User: How does this 105-residue minibinder sit on its target, UniProt Q553D3?

Target: NRFKSVNELYSTELSYLNSLLILRDFYFIPMEVEARVTKLFKSEEINKVFSNLKSILQISTEITHLLEERLSVSPVKIGDIFVKFAPIFKIYVEYVNNFDKVAPQLKAMTENPQSKKFFSEQRNKSRVATDINSLLIMPVQRCPRYELLLREILKHTQEDHVEFKNIKSAYESIKDINKYINDR

Starting design: GKNKLVETTVDGIRVEVKENGNRLFIVITVEGLTPEEAKEIAERLKELAEELAKKLGLEVFIIVEIRNGRVRIFVMVEGDSPEKLREFAERVIEEARKLAEKLGK

Backbone model:
């Protein structure tokens, strides 16, 4: 039903945001500290791994905030959020274009036993079984997943529903952004 | 990262600024507004932010939400000059304060 599909959009956004926070707090920030203190990493290596992750994090933070507020009132209206944010998702191009460089960079870094130990320790501290590679691919997958989630919401939204027009517009806007990102 | 420039609350205005390389994210929240006041603040701040970004050679993206006497403005501004990004943030925040003071906030 529609309520379940809208809740799935929210719950997966929250999970996505939490994954981005793990990347920041258990990897990016500690790696910057090691770059200064022990010289274990170079700044350019860190930037190659994370790209514009922090910008993506801020966008997801705002989307999560808006979804939480919209879910607290009836009727639930969320389509306009995605219509409005669709243009800003173009920053995902930068992340996606960089992603083919990430795995080789991480592999090169982990050939150093101290770096391999660092990543293992941070993974343990995060209490998340998912390795850094699996977390880093999530922004690559997020915009395509928005499209699928919005399509499902639209499928469960009757044409006379107050949200039909906005959900349809959101779906089409995200489809266009995904085409834009893919045409690279 | 930990790129936070300013967080302040003055008379029902909350401002958060996060710096991230060549981008700033600014969230301004103003509460306790009539619908007319909310519309005025939202329009004035959006217009200022757009004009200032153009003047400073910055790219800007703005989302405005008005709800229950509250205006929330999310701004992403992007450019190659940290000094111009900071000038943008300072001037937008200052105008928000002036508008809120004018409305008795």
């Amino acid at each position: 039903n529609r309520f379940k599909s809208v809740n799935e959009l929210y719950s997966t956004e929250l999970s996505y945001l939490n994954s981005l926070l793990i990347l920041r707090d258990f990897y990016f920030i500690p790696m910057e500290v090691e770059a200064r203190v022990t010289k274990l990493f170079k700044s350019e290596e860190i930037n190659k791994v994370f790209s514009n992750l922090k910008s993506i994090l801020q966008i997801s933070t705002e989307i999560t905030h808006l979804l939480e507020e919209r879910l607290s009132v009836s009727p639930v209206k969320i389509g306009d959020i995605f219509v409005k944010f669709a243009p800003i998702f173009k920053i995902y191009v930068e992340y996606v274009n960089n992603f083919d460089k990430v795995a080789p960079q991480l592999k090169a870094m982990t050939e150093n036993p101290q770096s391999k130990k660092f990543f293992s320790e941070q993974r343990n501290k995060s209490r998340v079984a998912t390795d850094i590679n699996s977390l880093l691919i999530m922004p690559v997958q997020r915009c395509p997943r928005y499209e699928l989630l919005l399509r499902e919401i639209l499928k469960h939204t009757q044409e006379d529903h107050v949200e039909f027009k906005n959900i349809k517009s959101a779906y089409e806007s995200i489809k266009d952004i995904n085409k834009y990102i893919n045409d690279r | 990262g930990k790129n936070k420039l300013v967080e302040t609350t003055v008379d029902g205005i909350r401002v958060e600024v996060k710096e991230n390389g060549n981008r700033l994210f600014i969230v301004i929240t103003v509460e306790g507004l009539t619908p007319e006041e909310a519309k005025e603040i939202a329009e004035r701040l959006k217009e200022l932010a757009e004009e200032l970004a153009k003047k400073l050679g910055l790219e800007v993206f703005i989302i405005v939400e008005i709800r229950n006497g509250r205006v929330r403005i999310f701004v992403m501004v992007e450019g190659d000059s940290p000094e111009k990004l900071r000038e943008f943030a300072e001037r937008v925040i200052e105008e928000a304060r002036k508008l809120a003071e004018k409305l008795g906030k």

Expert: It lays a sheet across the target's helices. All structures and binding effects here are computed, not measured.

Binder Phe61, Ile63, Phe74 and Met76 cover a largely nonpolar patch around target Phe85, Pro87 and Ile88, while binder Phe25 rests against target Ser55 and Gln58. Salt bridges link binder Arg23, Glu65 and Arg72 to target Glu94, Arg70 and Glu62, respectively.

User: What do the binder mutations lysine 18 to serine and phenylalanine 61 to leucine do to complex formation?

Expert: It is predicted to be disfavoured. The binder shifts, position 18 loses target Gln58, and Leu61 meets target Phe85 and Ile88 instead of Pro87 and Ile88. Either mutation could be responsible. The start remains the current lead.

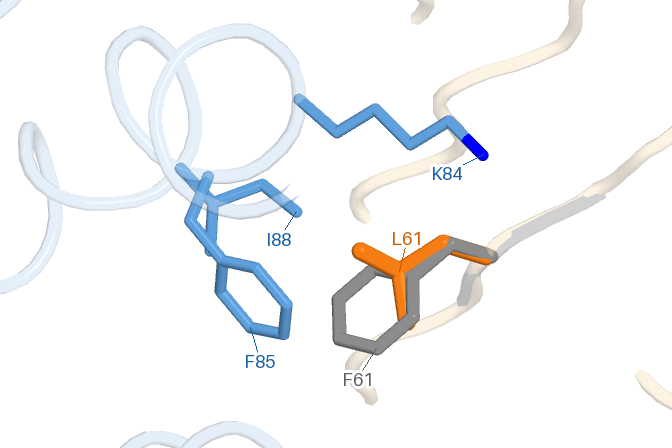
Phenylalanine 61 to leucine, with the old side chain gray, the new one orange, and target Lys84, Phe85 and Ile88 blue. In every panel, a dashed line is a polar contact in that particular model; a bond that most other predictions lack is treated as absent in the text.

User: Before I order methionine 76 to tryptophan, does it hurt binding?

Expert: Yes, predicted binding suffers badly. Met76 lies against target Ile88, whereas the new design has no reliable placement. A rigid indole may be too bulky to replace that flexible chain.

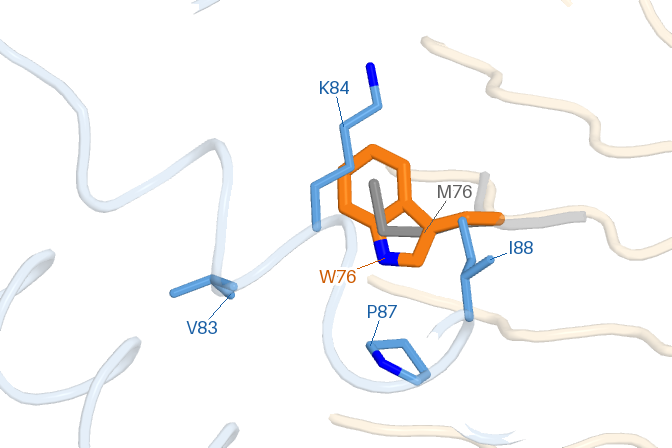
Methionine 76 to tryptophan, with target Val83, Lys84, Pro87 and Ile88.

User: Would it bind better or worse with phenylalanine 25 to histidine and arginine 67 to leucine?

Expert: Neither, predicted binding is similar, though the binder sits differently. Position 25 leaves target Ser55 and Gln58 for Pro87 and a hydrogen bond to the Lys84 backbone. Position 67 trades its salt bridge with target Glu69 for packing against Asn47, Ser51 and Glu94. The new contacts may offset the lost ones, and neither mutation is kept.

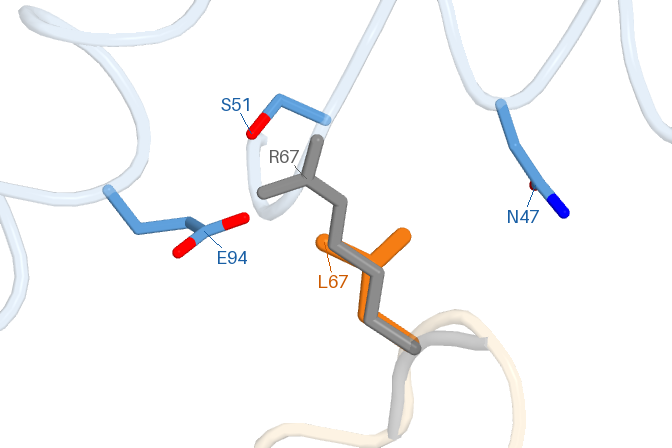
Arginine 67 to leucine, with target Asn47, Ser51 and Glu94.

User: Say whether lysine 2 to serine with lysine 18 to threonine raises binding.

Expert: It does in the prediction, and this becomes the current lead. Binder Lys2 has no lasting contact, but Ser2 touches and hydrogen-bonds to target Lys54. Binder Thr18 only grazes target Gln58, where Lys18 packs. Less positive charge near target Lys54 may help, though the mutations' effects cannot be separated.

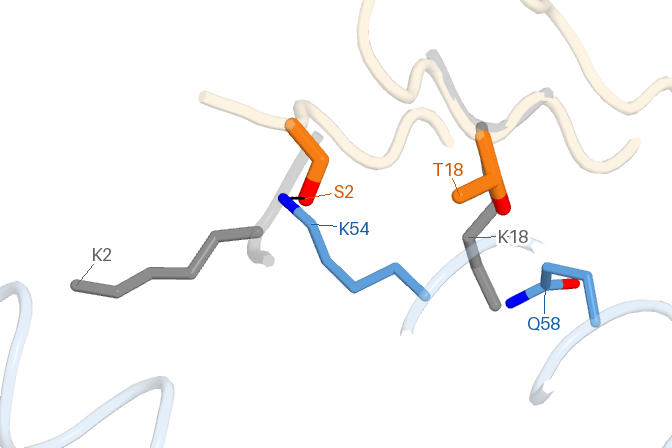
Lysine 2 to serine and lysine 18 to threonine, with target Lys54 and Gln58.

User: Predict how serine 2 back to lysine, plus phenylalanine 25 to arginine, affects complex formation.

Expert: It is predicted to be strongly disfavoured, with no dependable bound arrangement. Binder Ser2's hydroxyl and Phe25's ring both give way to positive side chains, which target Lys54 may repel.

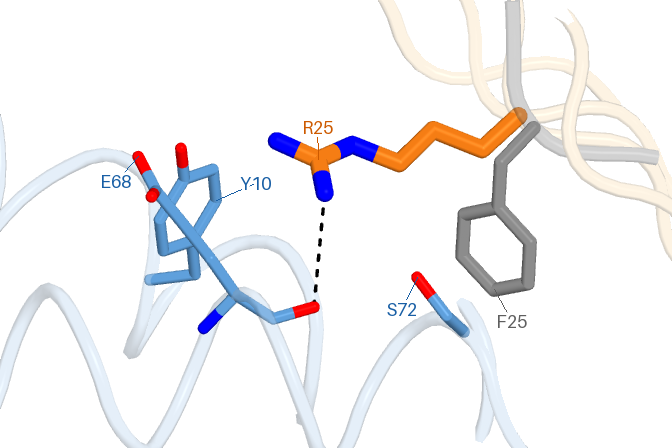
Phenylalanine 25 to arginine, with target Tyr10, Glu68 and Ser72.

User: Does glycine 1 to tyrosine hurt binding?

Expert: No, it is predicted to be essentially neutral. Gly1 only brushes target Lys54, and the tyrosine finds no stable partner. Binder Glu19 and Asn20 gain hydrogen bonds to target Lys54 and Ser55 without evident benefit, so glycine stays.

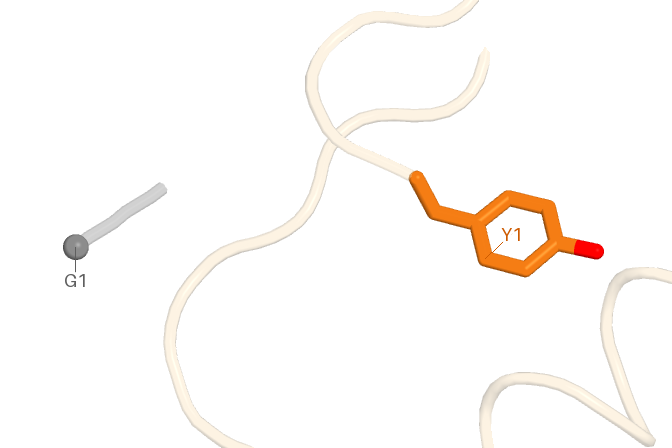
Glycine 1 to tyrosine, with no target residue close enough to draw.

User: Better or worse after asparagine 3 to tryptophan?

Expert: Better, by prediction. Asn3 has no regular partner, whereas Trp3 reaches from its loop to target Arg24, Phe28, Ile29, Leu53, Lys54 and Leu57. The broad ring probably shields this largely hydrophobic patch from water. Binder Asn20 also gains a hydrogen bond to the backbone of target Ser55. This design becomes the current lead.

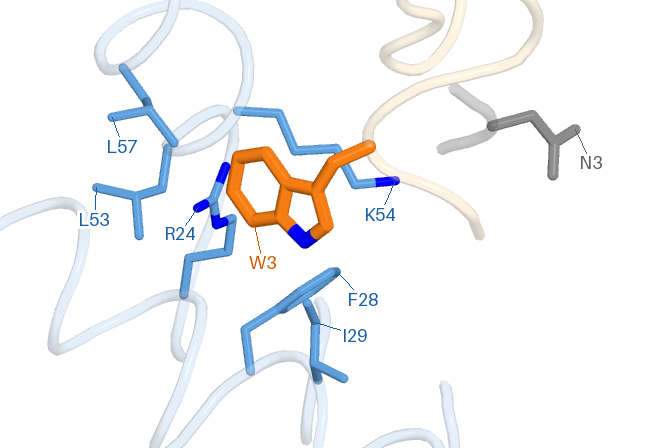
Asparagine 3 to tryptophan, with target Arg24, Phe28, Ile29, Leu53, Lys54 and Leu57.

User: Does tryptophan 3 to tyrosine with isoleucine 63 to glycine raise binding?

Expert: It doesn't; predicted binding falls sharply, and the binder's position becomes uncertain. Tyrosine offers a smaller ring, while glycine removes the side chain lying on target Lys84 and Phe85 and may loosen the strand. Either could account for the loss.

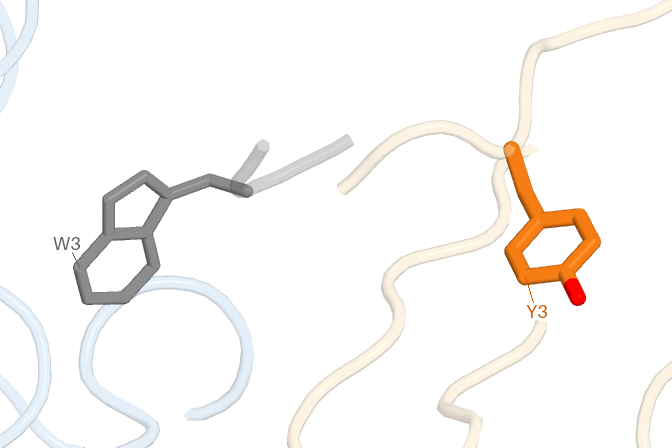
Tryptophan 3 to tyrosine, with no target residue within drawing range.

User: What does glycine 1 to arginine do to complex formation?

Expert: It is predicted to leave it about the same, so glycine stays. Gly1 skims target Glu32 and Lys54, while Arg1 holds on to nothing. Binder Ile63 gains target Leu66, and binder Trp3 loses target Arg24, Phe28 and Ile29. The contacts don't explain why that loss costs so little.

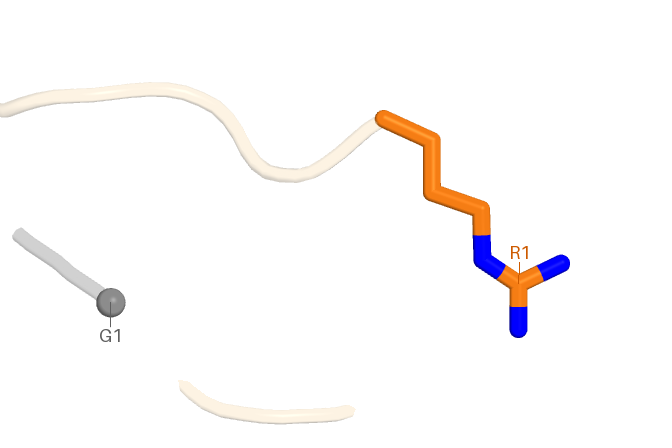
Glycine 1 to arginine, with no target residue near enough to show.

User: Before I order asparagine 20 to aspartate and phenylalanine 61 to tyrosine, do they hurt binding?

Expert: No, they are predicted to help, and both join the current lead. Binder Asp20 keeps asparagine's hydrogen bonds to target Ser55 and its packing against Lys54, and adds Asn52. Binder Tyr61 keeps target Ile88 but exchanges Lys84 and Phe85 for Pro87 and Lys90, hydrogen-bonding to the latter.

Binder Glu59 and Glu78 also gain salt bridges to target Lys90, and binder Met76 reaches target Ile91. A carboxylate near one target lysine and a hydroxyl at another plausibly suit this surface, but neither mutation earns the credit alone.

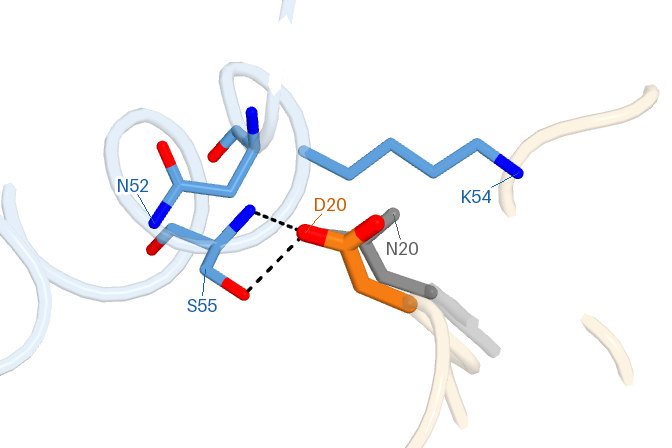
Asparagine 20 to aspartate, with target Asn52, Lys54 and Ser55.

User: Would it bind better or worse with aspartate 20 back to asparagine and methionine 76 to glutamine?

Expert: Far worse, the prediction says, with no trustworthy placement. Earlier designs tolerate Asn20, so suspicion falls on putting a polar amide where Met76 meets target Ile88 and Ile91, though that mutation is not isolated.

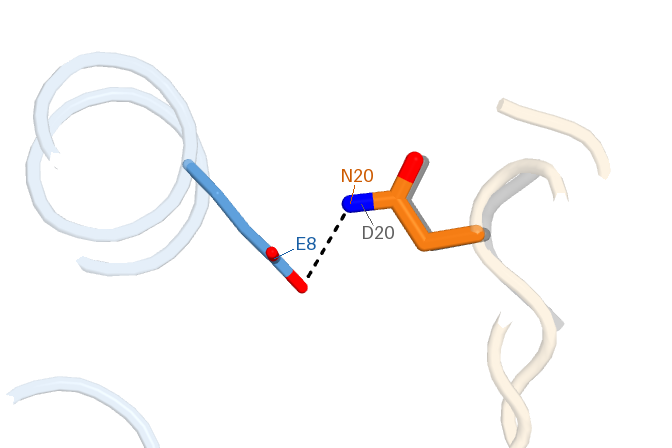
Aspartate 20 to asparagine, with target Glu8.

User: Say whether valine 27 to tyrosine raises binding.

Expert: It doesn't; it lowers predicted binding. Val27 scarcely reaches target Gln58, while tyrosine hydrogen-bonds to it and leans on target Glu62. Binder Thr18 trades its own hydrogen bond to that glutamine for packing. The contacts, mostly gains, don't clearly explain the decline.

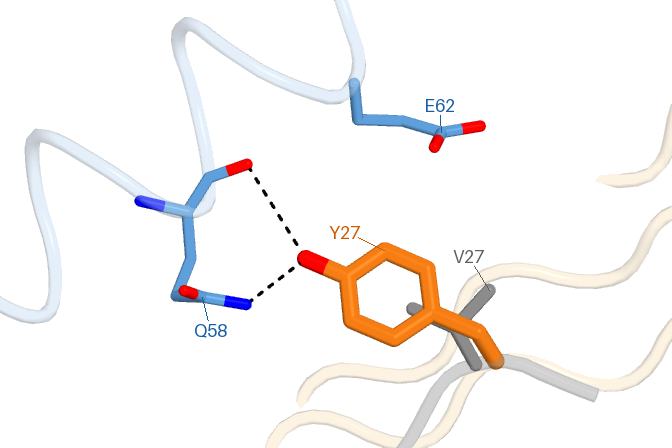
Valine 27 to tyrosine, with target Gln58 and Glu62.

User: Predict the effect of threonine 18 to glycine on complex formation.

Expert: It is expected to be essentially unaffected. The hydrogen bond to target Gln58 disappears, while binder Ser2 and Arg72 gain ones to target Lys54 and His65, perhaps compensating. The current lead keeps threonine.

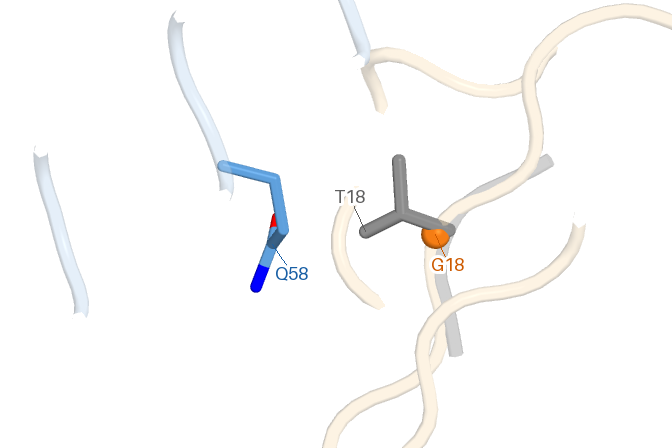
Threonine 18 to glycine, with target Gln58.

User: Do tryptophan 3 to glutamate and arginine 72 to glutamine hurt binding?

Expert: Yes, predicted binding suffers greatly, and no convincing complex emerges. Glutamate puts a charge in place of the ring covering the hydrophobic patch, and glutamine cannot reproduce binder Arg72's salt bridge to target Glu62. Both may contribute.

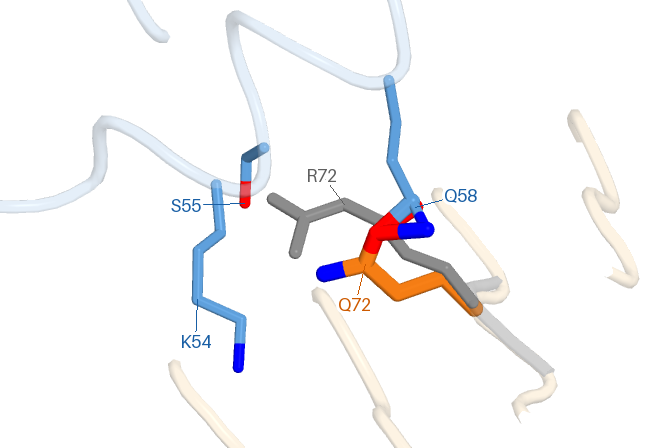
Arginine 72 to glutamine, with target Lys54, Ser55 and Gln58.

User: Which design ranks best overall, and what does this target want?

Expert: The current lead, carrying Ser2, Trp3, Thr18, Asp20 and Tyr61, is predicted to bind far better than the start, with a confidently modelled interface.

Best design: GSWKLVETTVDGIRVEVTEDGNRLFIVITVEGLTPEEAKEIAERLKELAEELAKKLGLEVYIIVEIRNGRVRIFVMVEGDSPEKLREFAERVIEEARKLAEKLGK

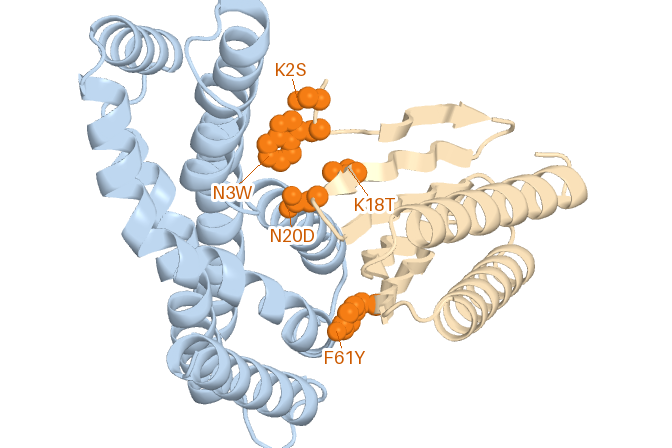
The whole complex, with the target pale blue, the binder pale orange, and side chains that differ from the start as orange spheres.

The predictions favour covering two nonpolar patches. Binder Trp3, the only improvement isolated as a single mutation, covers the one around target Phe28, Ile29 and Leu57. Binder Tyr61, Ile63, Phe74 and Met76 bring aromatic and aliphatic side chains to the other, around target Phe85 and Ile88.

Around these, they favour complementary polar groups: binder Asp20 beside target Lys54 and Ser55, a hydroxyl and carboxylates around target Lys90, and arginines facing target Glu62, Glu69 and Glu94. Binder position 1 tolerates large side chains, and position 18 can do without one.

They disfavour tryptophan at binder position 76 and tyrosine at 27. Paired mutations also caution, less conclusively, against glutamine at 76, glycine at 63, arginine at 25, and replacing Trp3 or Arg72.